# Shaping a nanobody against a Halomonas Sel1 repeat protein

The target was a Sel1 repeat family protein from Halomonas, possibly a single domain of it: MAKTNLLAPTLLFLLLWSINSWALPADIQAAKDEGMRLWGISEWIEMQTYLEQSAAAGDVESMYYLGEATRLLSRGLTTEAMDWYLKAAEQGDPYAMLRLFQGGAVSGH

The starting binder was a nanobody of 118 residues: QVQLVEYGGGSVQAGGYLRLSCVASGSVSRIKLMGWYRQAPGKERELVASITKRGATNYADSVKGRFTISRDNAKNTVYLQMNSLKPEDTAVYYCAAVVKDPYFRNYWGQGTQVTVSS

Modelled complex:
């Protein structure tokens, strides 16, 4: 009698963890995978098109690497790069937090 | 313009605790990130902890589990609770804020000395 009730809460926890898994939809995950592949071969312009899709879906790592691509294309910590790092930092990305302090430290121009 | 004032520095024995606070004033709605840096004699300034407006935190490995950063948005104040202090924590501690208005800029406090005796 009580066994069914115990199994139900356990199954609900497993389903909630599966539903609340932070997996991207398959087409968005494929876009992220392609963007990260392009990152690995320094195709920063093309990777942005792909990572913007996964960043729009809330993927924090994609936000960070969009900041990196923007910084490298711009040869600096421009406002555009910093805006990507800000988005990632607000979602808890520690590397983006470091970039924000680095970019803000350049004063005097 | 943002001004930062640190409070709470001092001398304690190893194993002790201190709580630093950093009160921000000025254009505080433009602050995006706050944190604590430290600089020991002969060393480069290093990030200790940081916190976003939404409460996301980051810690240096050397202080994880011992230090806690927190914020009170109503008072525009950020705290650093430092527990289990070690002589290696001896440094000047600086509050820092990243502001966007319209460009990104850092603002720094004057620093507060923390000295941990063995």
């Amino acid at each position: 009698m009580a066994k069914t009730n115990l199994l139900a809460p356990t199954l609900l926890f497993l389903l909630l963890w599966s539903i609340n898994s932070w997996a991207l939809p398959a087409d968005i995950q494929a876009a992220k995978d392609e963007g990260m592949r392009l990152w690995g071969i320094s195709e920063w312009i093309e990777m942005q098109t792909y990572l913007e899709q996964s960043a729009a879906a809330g993927d924090v790592e994609s936000m960070y690497y969009l900041g990196e691509a923007t910084r490298l294309l711009s040869r600096g910590l421009t406002t555009e790069a910093m805006d990507w790092y800000l988005k990632a930092a607000e979602q808890g990305d520690p590397y983006a937090m470091l970039r924000l302090f680095q970019g803000g430290a350049v004063s005097g121009h | 313009q943002v001004q930062l004032v640190e409070y709470g520095g001092g001398s304690v024995q190893a194993g002790g605790y201190l709580r630093l606070s950093c009160v921000a004033s000025g254009s505080v709605s433009r602050i995006k990130l706050m944190g604590w840096y430290r600089q020991a004699p002969g060393k480069e300034r290093e990030l200790v902890a940081s916190i976003t407006k939404r409460g996301a935190t980051n810690y240096a490995d050397s202080v994880k589990g011992r230090f806690t950063i927190s914020r009170d948005n109503a008072k525009n104040t950020v705290y650093l609770q430092m527990n289990s202090l070690k002589p290696e924590d001896t440094a000047v501690y600086y509050c820092a804020a990243v502001v966007k208005d319209p460009y990104f800029r850092n603002y720094w406090g004057q620093g507060t000395q923390v000295t941990v005796s063995s």

The site comprised a helical surface of the target, from about Thr79 to Gln102, and the short loop and strand beyond it. The nanobody approached it with its three binding loops, CDR1 to CDR3, and part of its framework. Residues are numbered sequentially along each chain, without an antibody numbering scheme.

All structures and binding effects here were computed, and none has been tested by experiment. Each variant changed the nanobody and was compared with the baseline, the best design up to that point.

## CDR3 and the helix bearing Asp83

When lysine 100 in CDR3 was changed to methionine, binding was predicted to weaken. The lysine had formed a salt bridge with the target's Asp83, whereas methionine found no stable partner. The binder's Phe104 also lost the target's Leu86, and its Ala96 lost Phe101. Methionine has a similar reach but no charge, so the missing ion pair was the likely cause.

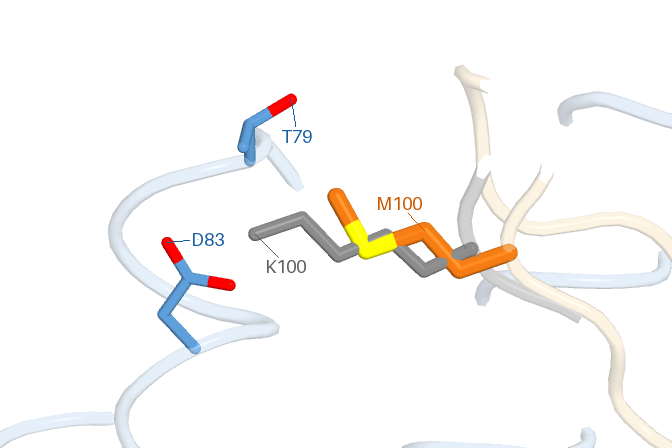
Lysine 100 to methionine near the target's Thr79 and Asp83, with the old side chain gray, the new one orange and target residues blue. Each close-up shows one of several predicted models, with close polar atoms joined by dashes; the description keeps to bonds found in a majority of the models.

With leucine 33 to tryptophan and methionine 34 to isoleucine in CDR1, plus phenylalanine 104 to serine in CDR3, predicted affinity was severely compromised. The variant could not be placed reliably on the target. Leu33 had rested on the target's Met97, Leu100 and Phe101, and Phe104 on its Met82, Leu86 and Leu100, while Met34 was peripheral. Crowding one hydrophobic contact and stripping away the other could each have contributed.

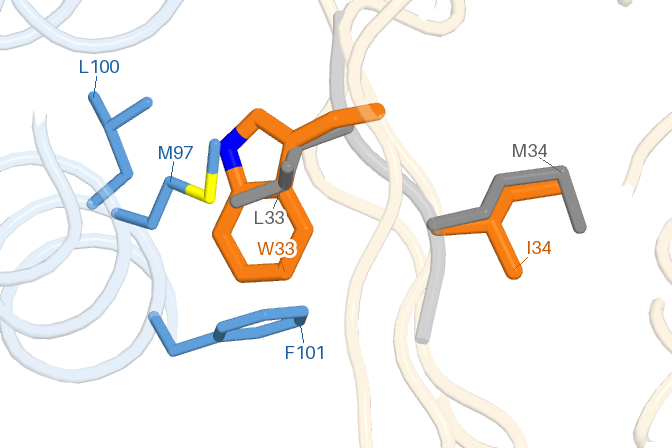
Leucine 33 to tryptophan and methionine 34 to isoleucine, laid onto the baseline pose beside the target's Met97, Leu100 and Phe101.

In the phenylalanine 104 to tyrosine variant, modeled recognition of the target improved over the baseline. The ring stayed against the target's Met82 and gave up Leu86 and Leu100, but gained a hydrogen bond to Asp83. Tyrosine's hydroxyl appeared to suit this boundary between hydrophobic surface and an acidic side chain. The change was carried forward.

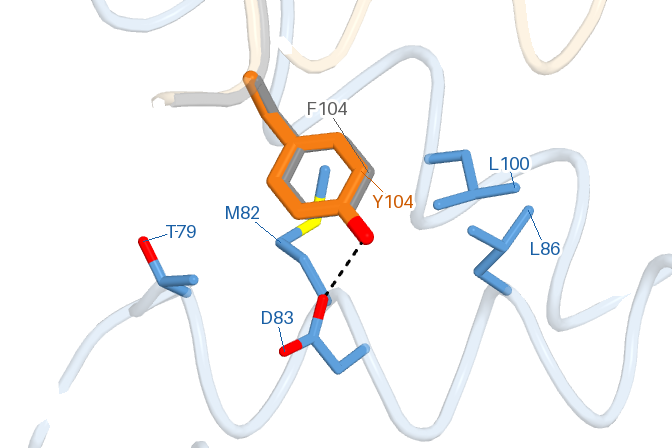
Phenylalanine 104 to tyrosine among the target's Thr79, Met82, Asp83, Leu86 and Leu100.

Changing asparagine 106 in CDR3 to aspartate was expected to leave binding about the same. Asparagine had hydrogen-bonded to the backbone of the target's Phe101 and Gly104. Aspartate instead lay against Gln102 and bonded to the backbone of Gly103, and nearby packing shifted. One set of contacts seemed to compensate for the other, and the baseline stayed.

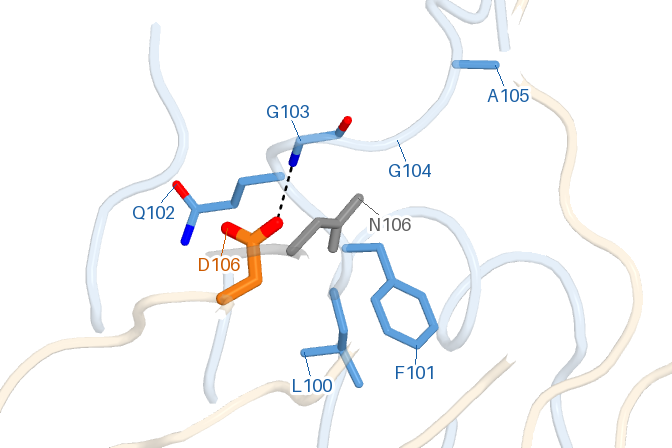
Asparagine 106 to aspartate along the target's Leu100 to Ala105.

## CDR1, CDR2 and the hydrophobic patch

For lysine 32 to phenylalanine in CDR1, arginine 54 to proline in CDR2 and tyrosine 103 to phenylalanine in CDR3, predicted affinity fell sharply. Phe32 kept the target's Leu86 and added Leu100, but Pro54 only grazed Glu90, against which arginine had lain. Position 103 lost a faint contact with the target's Thr79. Proline removed a positive charge near an acid and may have distorted the loop, although its share of the loss was not isolated.

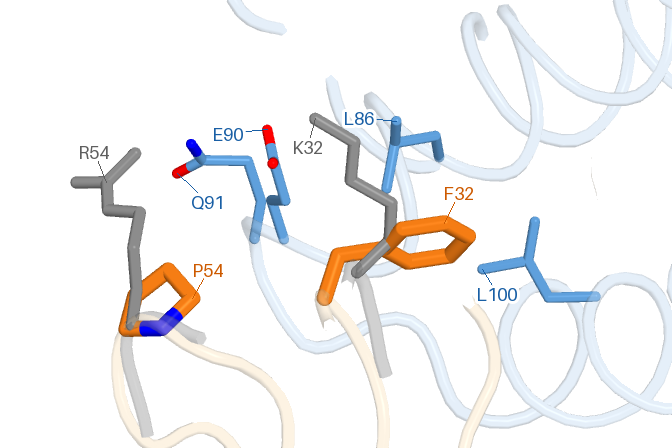
Lysine 32 to phenylalanine and arginine 54 to proline near the target's Leu86, Glu90, Gln91 and Leu100.

Combining leucine 33 to glutamine with two CDR2 changes, serine 50 to aspartate and threonine 52 to serine, gave poorer modeled recognition than the baseline. Gln33 kept leucine's partners and added a hydrogen bond to the backbone of the target's Met97. Asp50 lay against Met97 and Phe101, while Ser52 loosened threonine's hold on Met97. Burying polar and charged groups against hydrophobic residues probably cost more than the new contacts returned.

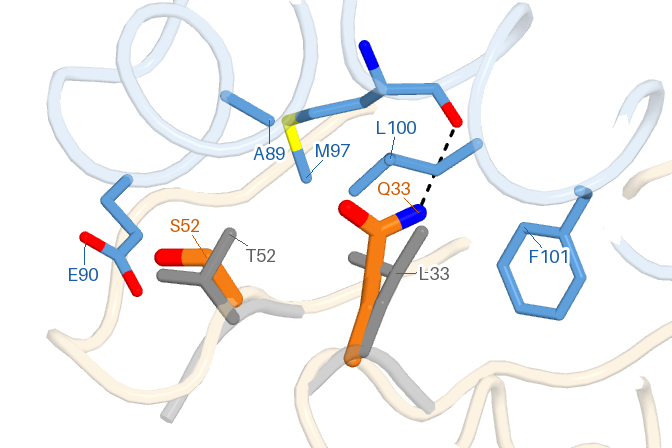
Leucine 33 to glutamine and threonine 52 to serine beside the target's Ala89, Glu90, Met97, Leu100 and Phe101.

## The tip of CDR3

When tyrosine 103 was changed to serine, binding was predicted to remain essentially unchanged. Tyrosine had only brushed the target's Thr79, and serine made no lasting contact. This ring evidently contributed little, and the baseline was retained.

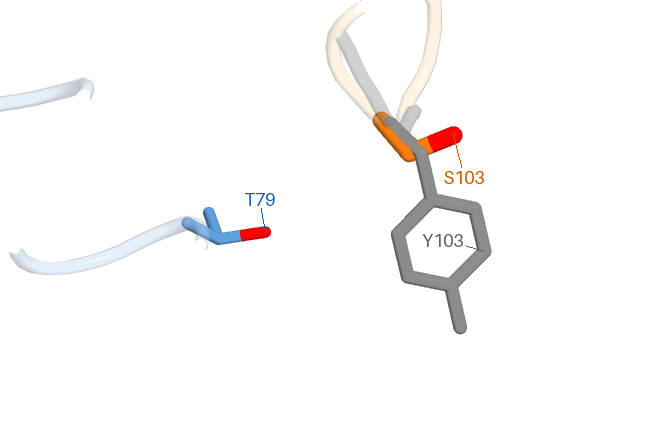
Tyrosine 103 to serine near the target's Thr79.

With tyrosine 104 changed to arginine, expected affinity dropped steeply. No dependable complex emerged, so there were no new contacts to inspect. Arginine might have seemed a natural partner for the target's Asp83, but tyrosine had also covered Met82. A flexible, charged chain was probably a poor substitute for the ring on that surface.

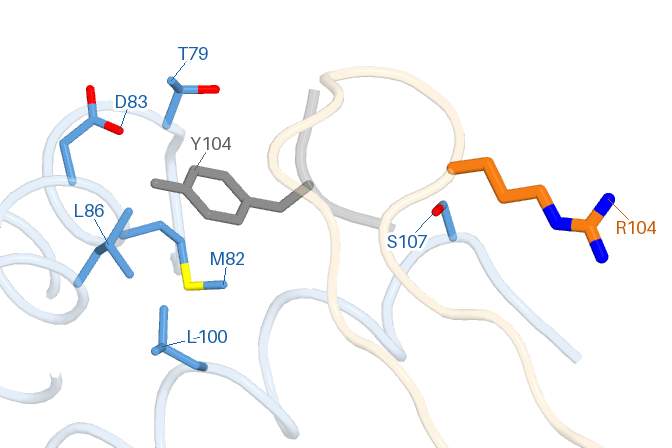
Tyrosine 104 to arginine, laid onto the baseline pose near the target's Met82, Asp83, Leu86 and Leu100.

## Around Met97 and Phe101

In the variant with methionine 34 to threonine, asparagine 58 to serine in CDR2 and arginine 105 to serine in CDR3, computed recognition surpassed the baseline. Ser58 kept asparagine's contact with the target's Pro94 and added Met97, while positions 34 and 105 remained marginal. The binder's Ala96 and Asn106 gained packing on the target's Phe101, although Thr52 lost Met97 and Asn106 lost a backbone hydrogen bond. Smaller side chains may have let the surfaces settle together, but no single change could be credited. All three were carried forward.

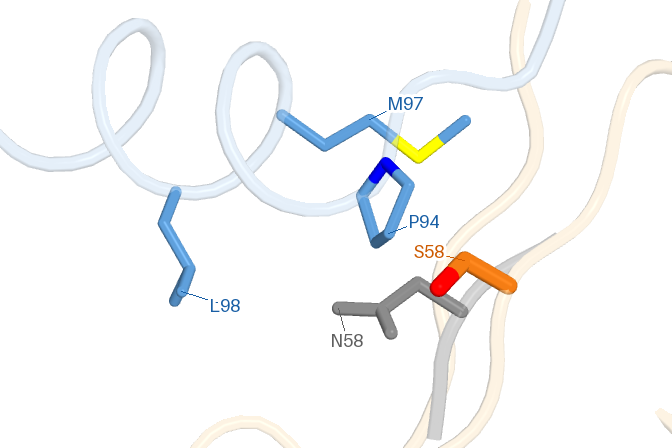
Asparagine 58 to serine beside the target's Pro94, Met97 and Leu98.

Changing lysine 32 to phenylalanine, leucine 33 to tyrosine and tyrosine 103 to histidine was predicted to weaken binding greatly. The variant had no convincing bound arrangement. Since position 103 had tolerated serine, suspicion fell on the adjacent CDR1 rings, which may have been too bulky for the target surface formed by Leu86, Met97, Leu100 and Phe101.

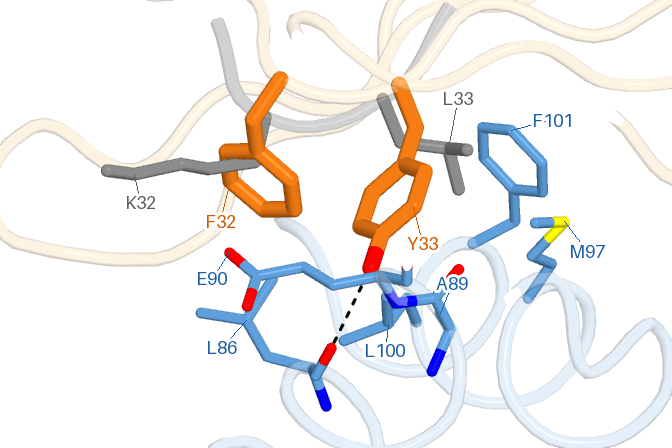
Leucine 33 to tyrosine and lysine 32 to phenylalanine near the target's Leu86, Met97, Leu100 and Phe101.

For lysine 32 to asparagine, with valine 98 to leucine and asparagine 106 to leucine in CDR3, predicted affinity was about unaltered. Asn32 still met the target's Leu86, and Leu98 kept Leu100 while exchanging Phe101 for Met82. Leu106 gave up a hydrogen bond to the target's Phe101 but packed along Phe101, Gly104 and Ala105, with a backbone bond to Gly104. CDR2 also gained contacts with the target's Glu90. These exchanges apparently balanced, and none was adopted.

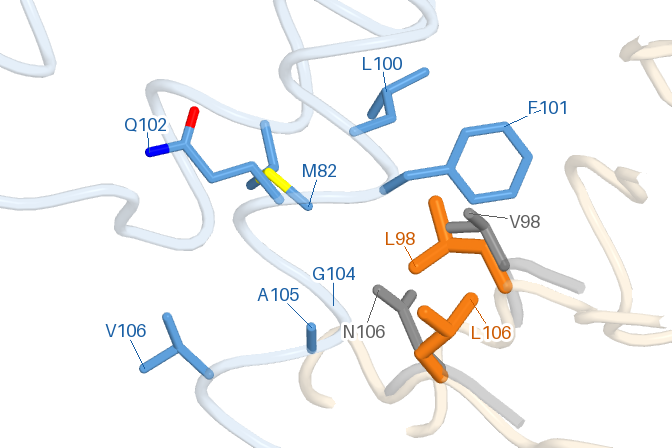
Asparagine 106 to leucine and valine 98 to leucine near the target's Met82, Leu100, Phe101, Gly104 and Ala105.

In the leucine 33 to phenylalanine variant, modeled recognition was far poorer than in the baseline. The ring touched the same target residues as leucine, Met97, Leu100 and Phe101. However, the binder's Leu47 and Ser50 lost the target's Phe101, and its Thr52 lost Ala89. The larger side chain seemed to prop the surfaces apart, consistent with the earlier variants carrying tryptophan or tyrosine here.

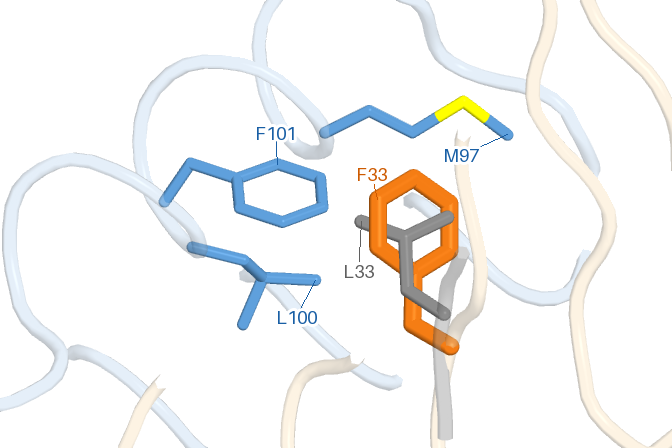
Leucine 33 to phenylalanine against the target's Met97, Leu100 and Phe101.

## CDR2 and Glu90

When arginine 30 to asparagine in CDR1 was combined with arginine 54 to lysine and threonine 57 to isoleucine in CDR2, binding was expected to strengthen. Lys54 lay against the target's Glu90, as arginine had, but also formed a salt bridge, and the binder's Ala56 joined the contact. Position 30 had no stable partner before or after, and position 57 still only skimmed the target's Met97. The ion pair was the most plausible explanation, though it was never tested alone. All three changes entered the baseline.

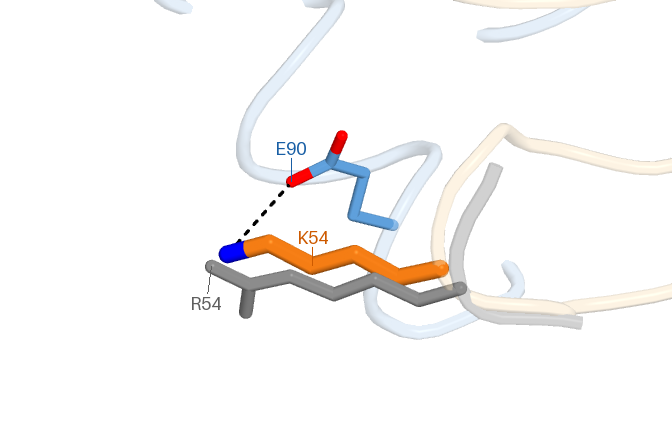
Arginine 54 to lysine beside the target's Glu90.

## Between the helices and the strand

With glycine 35 to asparagine in CDR1, and valine 98 to isoleucine and serine 105 to glycine in CDR3, computed affinity was badly compromised. Ile98 left valine's partners, the target's Leu100 and Phe101, for Gly104, while positions 35 and 105 stayed at the fringe. The binder's Leu47 lost the target's Leu98 and Phe101, and Asn106 lost its hydrogen bond to Phe101. Added bulk at 35 or 98 may have unseated the binder, although leucine at 98 had been tolerated in another combination.

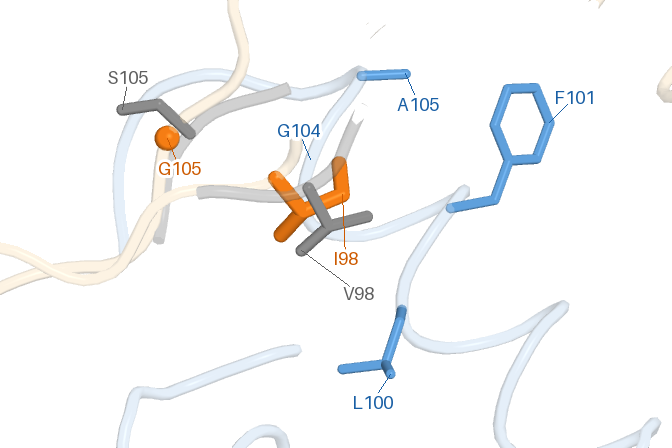
Valine 98 to isoleucine and serine 105 to glycine near the target's Leu100, Phe101, Gly104 and Ala105.

In the CDR3 variant with tyrosine 104 to aspartate, serine 105 to aspartate and tyrosine 107 to tryptophan, predicted recognition fell below the baseline. Asp104 lost tyrosine's packing on the target's Thr79 and Met82 and its hydrogen bond to Asp83, which could repel a second acid. Trp107 lost the target's Ser107. Asp105 gained packing on the target's Ala105 and Ser107, but this and other new contacts apparently could not compensate.

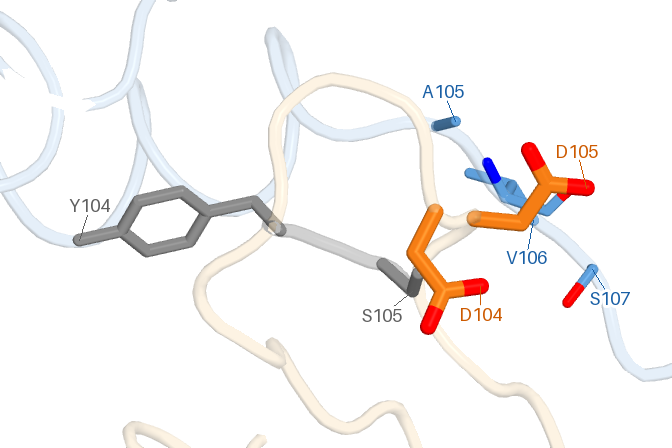
Tyrosine 104 to aspartate and serine 105 to aspartate near the target's Ala105, Val106 and Ser107, with the old binder laid onto the new pose.

Changing lysine 32 to glutamine, serine 50 to glutamate and tyrosine 104 to leucine was predicted to weaken binding severely. No trustworthy complex was obtained. Glutamate could have forced a charge against the target's Phe101, and leucine lacked the hydroxyl needed to bond with Asp83. Neither effect could be separated from the change at 32.

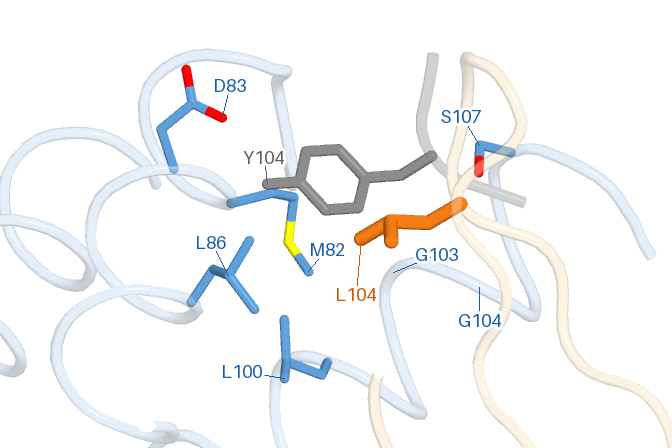
Tyrosine 104 to leucine near the target's Met82, Asp83, Leu86 and Leu100.

## The assembled interface

The best design carried Asn30, Thr34, Lys54, Ile57, Ser58, Tyr104 and Ser105. It was predicted to bind far better than the starting nanobody, with a confidently modeled interface.

Its sequence was: QVQLVEYGGGSVQAGGYLRLSCVASGSVSNIKLTGWYRQAPGKERELVASITKKGAISYADSVKGRFTISRDNAKNTVYLQMNSLKPEDTAVYYCAAVVKDPYYSNYWGQGTQVTVSS

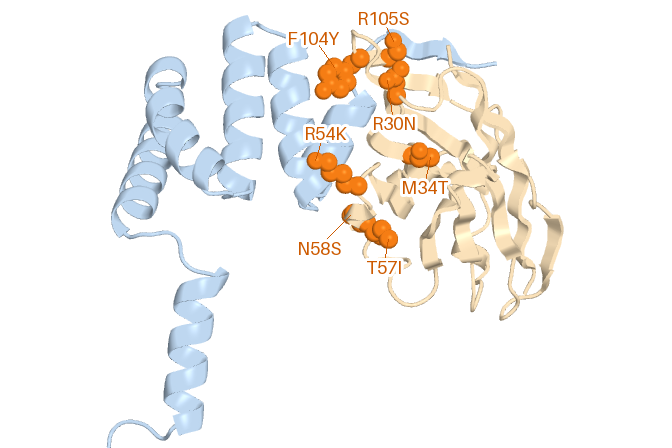
The final complex, with the target pale blue, the binder pale orange and side chains that differ from the start as orange spheres.

The predictions favored a close fit around the target's Met97, Leu100 and Phe101. The binder supplied this with leucine at 33, supported by Tyr37, Leu47, Ala96, Val98 and small, uncharged serines at 50 and 58. Flanking that patch, the models favored lysine at 100 for the target's Asp83 and, less certainly, lysine at 54 for its Glu90. Binder position 104 did best with tyrosine, which both covered the target's Met82 and hydrogen-bonded to Asp83.

Binder residues 106 to 108 lay along the target's loop and strand, largely through backbone hydrogen bonds, and the side chains at 103 and 106 had some latitude. The predictions argued against aromatic rings at 33, removing the charge at 100, and losing the ring at 104. From combined changes only, they also cautioned against acids at 50, phenylalanine at 32 and proline at 54.